# Side-chain choices for a minibinder against an HxlR family regulator

A lysine on a loop of the target, an HxlR family transcriptional regulator, puts a positive charge beside a helical surface rich in leucines and aromatic rings. A 65-residue minibinder meets this site with two helices.

Target sequence: MKRSQVDGSDNKENISDSQEPYFGYTLSIISGKWKLLIIYYLIKYGTVRYNELQRLLGKITYKTLSSTLKEMQNDGLVHREEYPQIPPKVEYSLTEKGQSLWPIIQEMCQWGENNKEK

Starting binder sequence: PPGLTLDERADLQNEYFEAMIAIIKESGGRFSPEQRAAFDRLLAAFGQGLPELERQADEHARRAA

The predicted pose of the binder on its target:
Amino acid sequence: MKRSQVDGSDNKENISDSQEPYFGYTLSIISGKWKLLIIYYLIKYGTVRYNELQRLLGKITYKTLSSTLKEMQNDGLVHREEYPQIPPKVEYSLTEKGQSLWPIIQEMCQWGENNKEK
Amino acid sequence: PPGLTLDERADLQNEYFEAMIAIIKESGGRFSPEQRAAFDRLLAAFGQGLPELERQADEHARRAA
């Protein structure tokens, strides 16, 4: 195993070190081609059946949608409800954590707008 | 930019996220002035594109209904 420890920063100019892991975490849980669209559609439509969500997203494959939703469920962003009927019905909605992300994304965008140069 | 499909715009928004994540990882949590400027430009680009992503998503949803 190669040396993976980095001992390069010991200064006080890291004013947001305790918050940078949370910012990076936030970006990482919404990063992914489809996740922004999924969050947006679940905000807009509330509870959505799996097949309807796939239709809304368009070109997404069943495999990609299933793995993406599983990731989002594991991150606590979506709630999955399965109804044991024939044929089975599976619905998705945002958790409170998932719903709270959209205003945060918009705040990040506003912050970037306010701090850009012309 | 104009002319992007919804699919391509979603890809572009994700590229901005990936680049921002890469800067955070490279910095170790402490931005140099150059890294801060690069990060701010990426965040601004992401924010400029988000309303268009929303608009395209709405139009696509109407057609899919």

All structures and binding effects described here are computed predictions, not measurements. Each mutant is made from the best binder so far, the working design, and compared with it. Mutations are always in the binder.

## The nonpolar middle of the site and its rim

With F17Y, predicted affinity falls far below that of the working design. On binder helix 1, F17 rests against target L27, I30, S31 and L36, whereas the tyrosine mutant has no reliable placement. The added hydroxyl probably brings unwanted bulk and polarity to a mostly nonpolar spot.

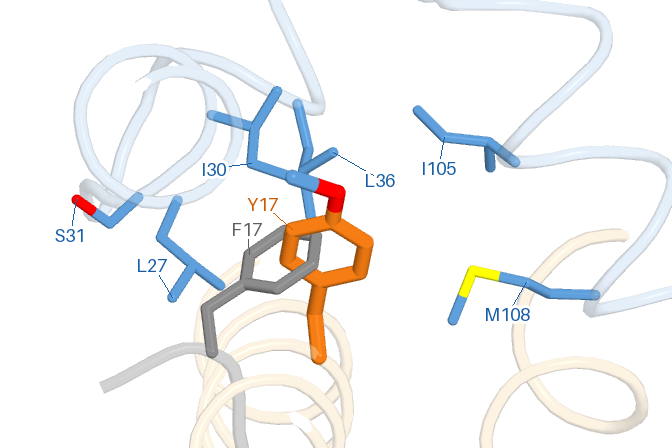
F17Y is shown with the old side chain in gray, the new one in orange, and target L27, I30, S31, L36, I105 and M108 in blue. Dashes in these pictures mark polar contacts in a single prediction; the text counts only contacts that most of the models share.

Swapped into the working design, Q48F severely impairs modelled binding. Q48, on helix 2, only grazes target E113 and K116, and the mutant cannot be positioned with confidence. This charged rim may suit a polar amide better than a phenyl ring.

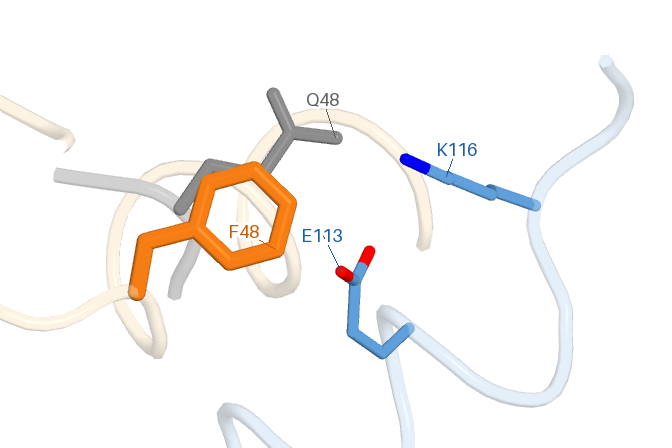
Q48F is overlaid on the earlier design's pose beside target E113 and K116.

F17L is a large predicted gain for binding. Leucine keeps the contact with target I30 but gives up those phenylalanine makes with L27, S31 and L36, so the contacts alone do not explain the gain. Together with the tyrosine result, it suggests that a smaller, nonaromatic side chain lets the helix settle more comfortably. F17L is carried forward.

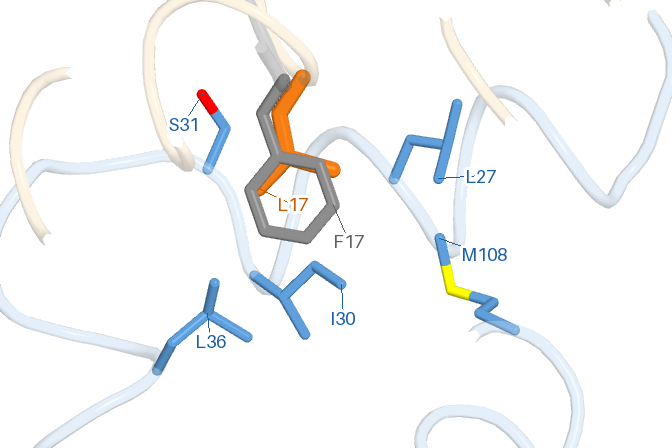
F17L is shown among target L27, I30, S31, L36 and M108.

Following L50R, the binder is expected to hold the target far less tightly. In the working design, L50 on helix 2 lies against target I105; with arginine, no convincing complex emerges. Burying a long, charged side chain on a nonpolar surface likely costs too much in lost hydration.

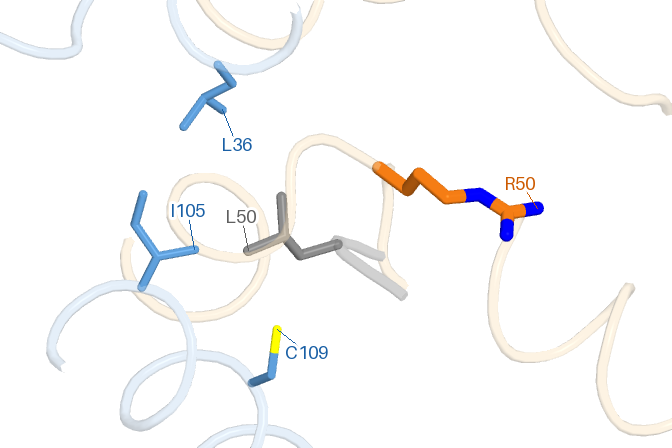
L50R is overlaid on the earlier design's pose near target L36, I105 and C109.

## The lysine loop

Computed binding strength for D7K is far lower than for the working design. D7, on helix 1, forms a salt bridge with target K33, and the mutant lacks a well-defined binding position. Reversing the charge presumably turns attraction into repulsion.

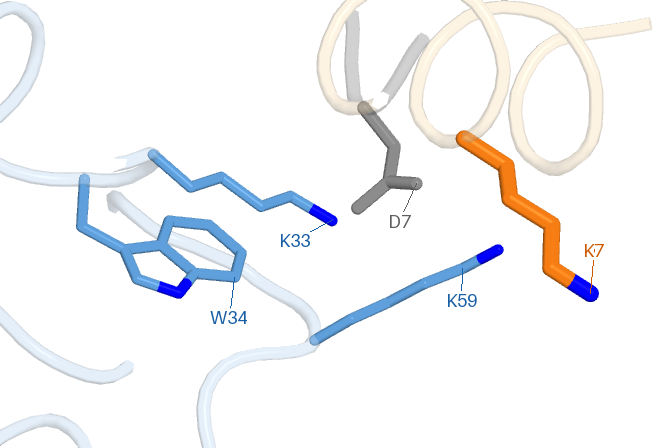
D7K is overlaid on the earlier design's pose with target K33, W34 and K59.

D11V sharply diminishes predicted affinity. One helical turn beyond D7, D11 both lies against target K33 and pairs with its charge, while the valine mutant has no dependable fit. Valine cannot form that salt bridge, and its branching near the backbone may also disfavor the helix. Both aspartates stay.

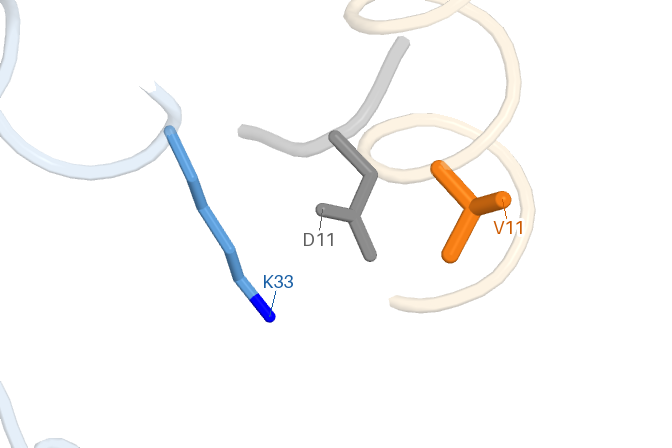
D11V is overlaid on the earlier design's pose next to target K33.

## The W111 patch and the surrounding interface

Introduced together, L43F and G47A boost modelled binding. On helix 2, F43 keeps leucine's contacts with target M108 and W111. G47 only brushes target M108, C109 and G112, whereas A47 sits against W111. Elsewhere, binder Q48 gains a hydrogen bond to the target's N115 backbone and binder L50 reaches target M108, although binder D58 stops packing against target Y40.

The ring and the methyl group may cover the tryptophan more fully, and alanine generally stabilizes a helix relative to glycine. Neither mutation can be credited alone, and both join the working design.

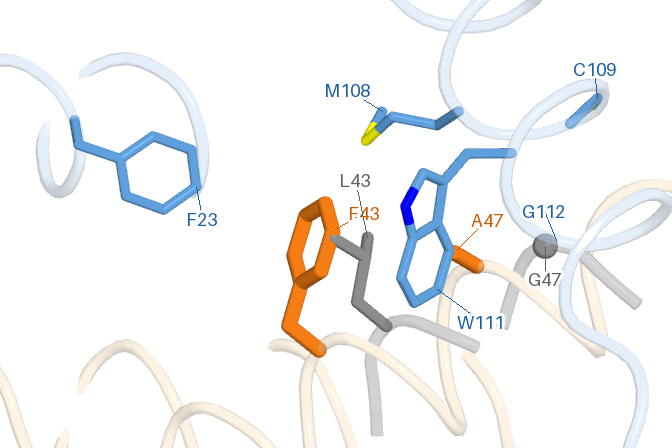
L43F and G47A are shown with target F23, M108, C109, W111 and G112.

N14Q with L53W is a heavy predicted loss. On helix 1, glutamine preserves asparagine's hydrogen bonds to target S31 and the G32 backbone, along with its packing against G32 and K33. On helix 2, tryptophan keeps leucine's contacts with target L36 and L37 and adds Y40. Binder F39, Q48 and A61 also gain contacts, so the contacts do not account for the loss. Either larger side chain might strain a close fit, and the pair is dropped.

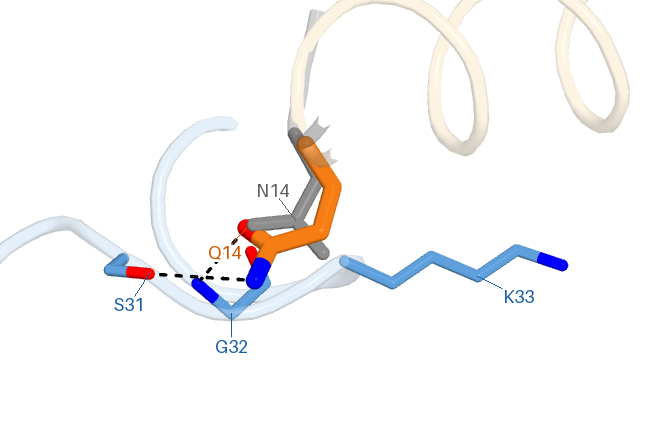
N14Q is shown beside target S31, G32 and K33.

After A10F, the binder is predicted to bind much less tightly. A10, on helix 1, touches target K33 from between the two aspartates, and the mutant's placement is uncertain. A phenyl ring probably crowds the lysine where a methyl group fits.

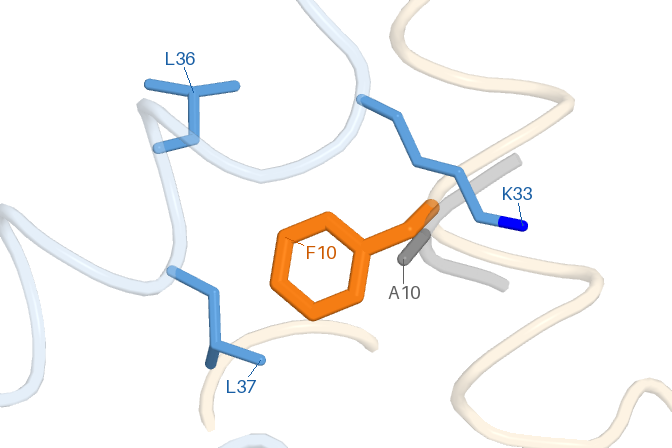
A10F is shown with target K33, L36 and L37.

Modelled binding strength for F31H with P51F is lower than for the working design. Binder position 31 lies in a loop and makes no lasting target contact with either residue. On helix 2, P51 nestles against target C109, which phenylalanine hardly reaches. That lost packing could be responsible, but so could an effect of the loop mutation on the binder's own fold.

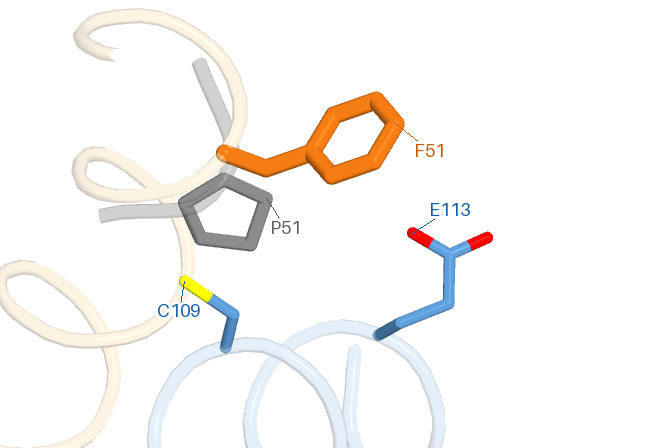
P51F is shown near target C109 and E113.

Predicted affinity diminishes with A47V. Valine keeps alanine's contact with target W111 and adds M108, and binder A61 picks up target Y41. However, binder A44 loses its contact with W111, and binder Q48 loses its hydrogen bond to the target's N115 backbone. The branched side chain seems to wedge its neighbors away from the target, so A47 stays.

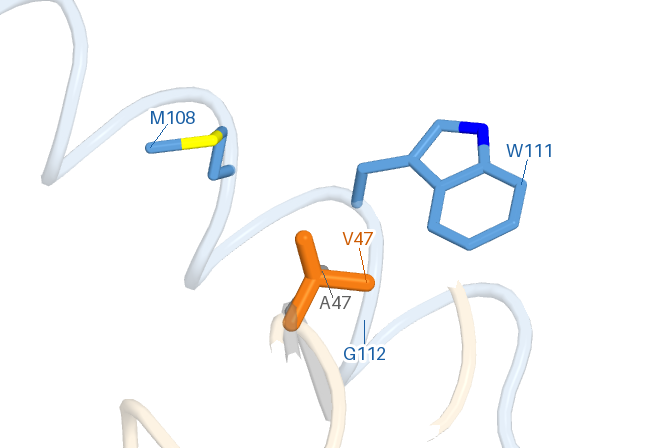
A47V is shown against target M108, W111 and G112.

## The tyrosine face and the neighboring loop

Placed in the working design together, D7E and A61R greatly impair computed binding. E7 keeps the salt bridge to target K33 and adds packing against K33 and W34. Near the end of helix 2, A61 touches target Y45, while arginine spreads across Y41, K44 and Y45, and binder D58 loses its salt bridge to K44. A positive charge beside that lysine may be the problem, though the two mutations are not tested separately.

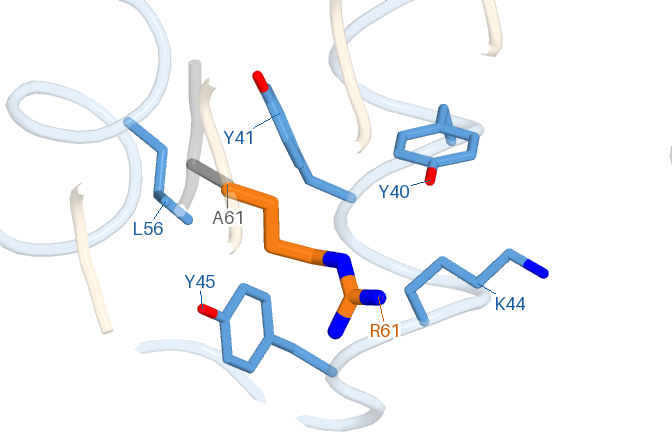
A61R is shown with target Y40, Y41, K44, Y45 and L56.

L6F is essentially a non-event for predicted binding. Either side chain, early in helix 1, leans on target L37. Binder D7 gains a contact with target K59 while binder L53 loses its contact with target L36. The position appears to accept a ring without benefiting from it, and L6 stays.

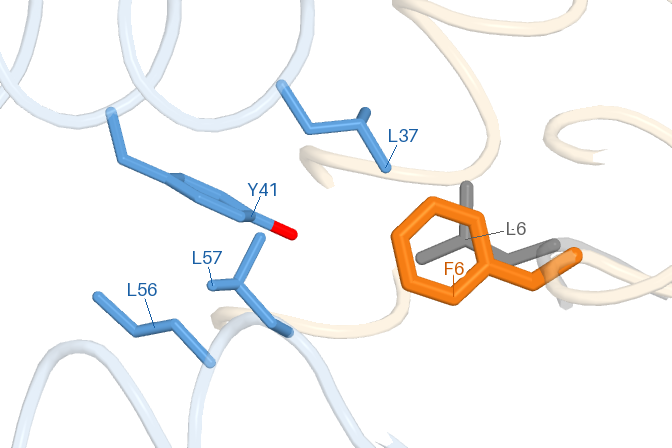
L6F is shown near target L37, Y41, L56 and L57.

Following E54F, the binder is expected to bind more tightly. In the working design, E54 on helix 2 packs only against target Y40. Phenylalanine keeps that contact and extends to target L36, W102, I105 and C109, while binder D58 regains its packing against Y40. These aromatic and nonpolar surroundings plausibly suit a ring better than a carboxylate, which prefers water. E54F is carried forward.

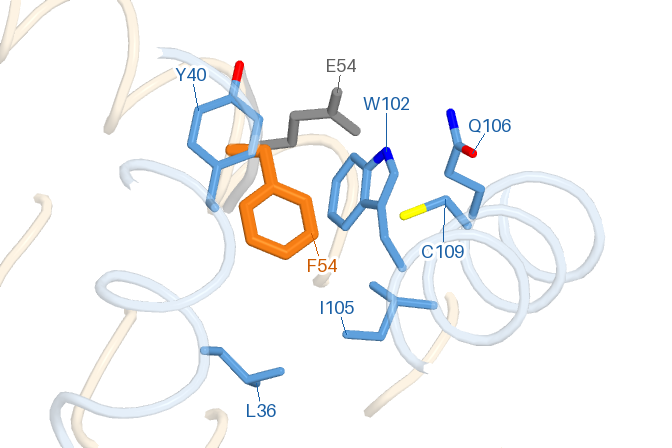
E54F is shown among target L36, Y40, W102, I105, Q106 and C109.

Predicted binding strength for D11W is far below that of the working design. Aspartate's packing and salt bridge with target K33 give way to a mutant with no trustworthy bound arrangement. Tryptophan and valine differ greatly in shape yet fare alike, which points to the missing negative charge.

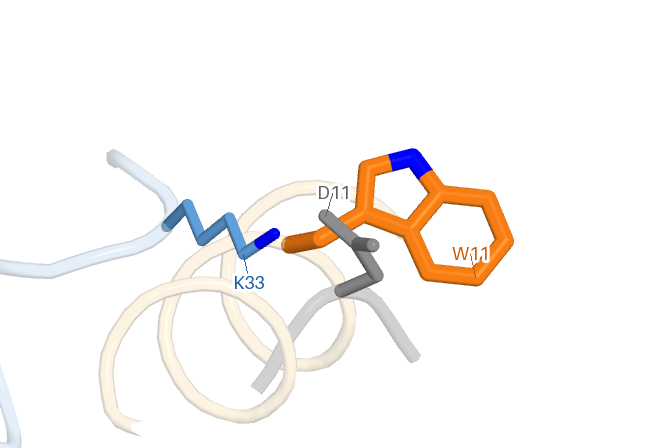
D11W is overlaid on the earlier design's pose beside target K33.

## Along the binder's helices and connecting loop

Swapping in I21L and A64Y leaves modelled binding about the same. On helix 1, L21 keeps isoleucine's contacts with target L27 and S28 and adds G24, while binder M20 also reaches L27. At the tip of helix 2, A64 scarcely meets target R55, whereas tyrosine hydrogen-bonds to it and lies against R55 and L56. The added contacts bring no evident net benefit, and the pair is not kept.

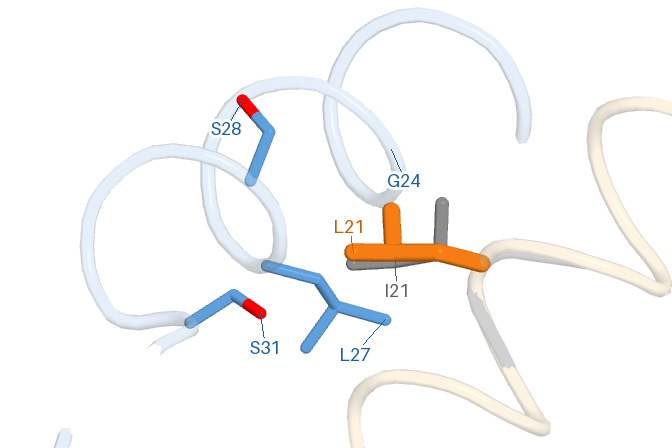
I21L is shown with target G24, L27, S28 and S31.

R30K makes no appreciable difference to predicted binding. Neither arginine nor lysine at this binder loop position holds a steady contact with the target, and the charge is unchanged. R30 stays.

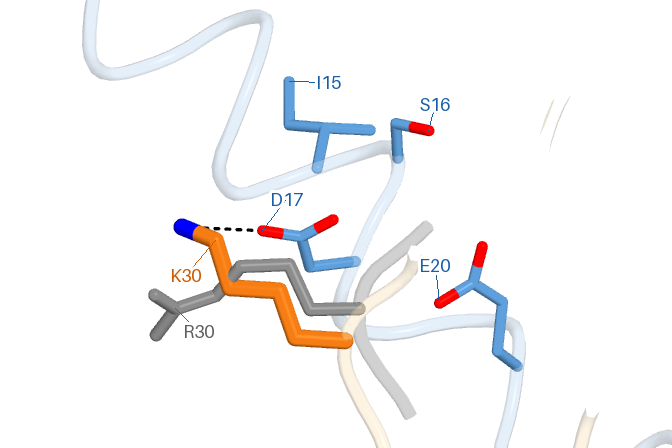
R30K is shown with target I15, S16, D17 and E20.

With A47S, the binder is expected to bind about as tightly as the working design. Serine keeps the contact with target W111 and adds M108, and binder A64 settles against target R55. Valine reaches the same residues from position 47, but serine does so without costing its neighbors their contacts, suggesting that small size matters most here. Alanine is retained.

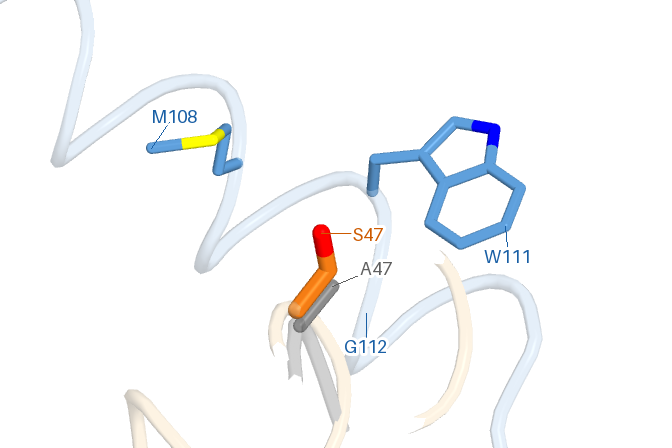
A47S is shown against target M108, W111 and G112.

Computed binding strength for D11E is roughly level with the working design. Glutamate preserves both the packing and the salt bridge with target K33, though binder A10 loses touch with that lysine. Set beside valine and tryptophan, this suggests that position 11 needs an acid but allows some extra length. D11 stays.

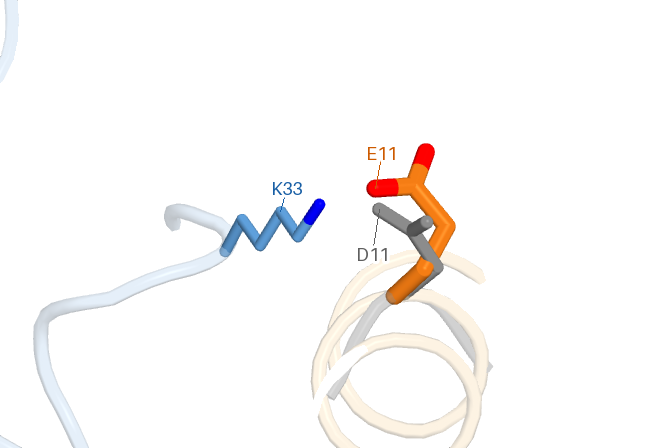
D11E is shown next to target K33.

## The whole interface

The best design overall carries F17L, L43F, G47A and E54F. Its predicted binding is far better than that of the starting binder, and its interface is modelled with confidence.

Final binder sequence: PPGLTLDERADLQNEYLEAMIAIIKESGGRFSPEQRAAFDRLFAAFAQGLPELFRQADEHARRAA

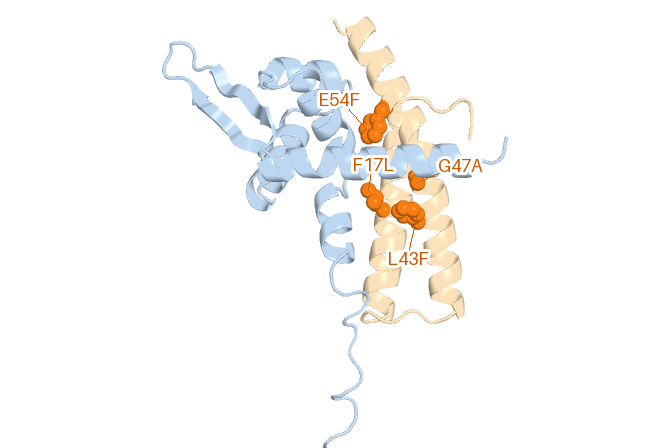
The final complex is shown with the target in pale blue, the binder in pale orange, and side chains that differ from the start as orange spheres.

On binder helix 1, the predictions favor a compact, acidic setting for target K33: aspartate at 7, alanine at 10, and aspartate or glutamate at 11, with N14 hydrogen-bonding to the same target loop. Further along, they prefer leucine at 17, against target I30, to either aromatic residue tried.

On helix 2, they favor nonpolar side chains matched to the available room. Phenylalanine at 43, together with a small residue at 47, covers target W111. Leucine at 50 meets target M108 and C109, and phenylalanine at 54 occupies the patch bordered by target L36, Y40 and W102. Binder Q48 and D58 supply polar contacts at the edges.

The predictions argue against removing the acids near target K33, placing arginine at binder position 50, or putting phenylalanine at 10 or 48 or valine at 47. The pairs N14Q with L53W, F31H with P51F, and D7E with A61R are also disfavored, although the blame within each is unresolved. Across this site, suitable size and charge appear to matter more for modelled binding than extra contacts do.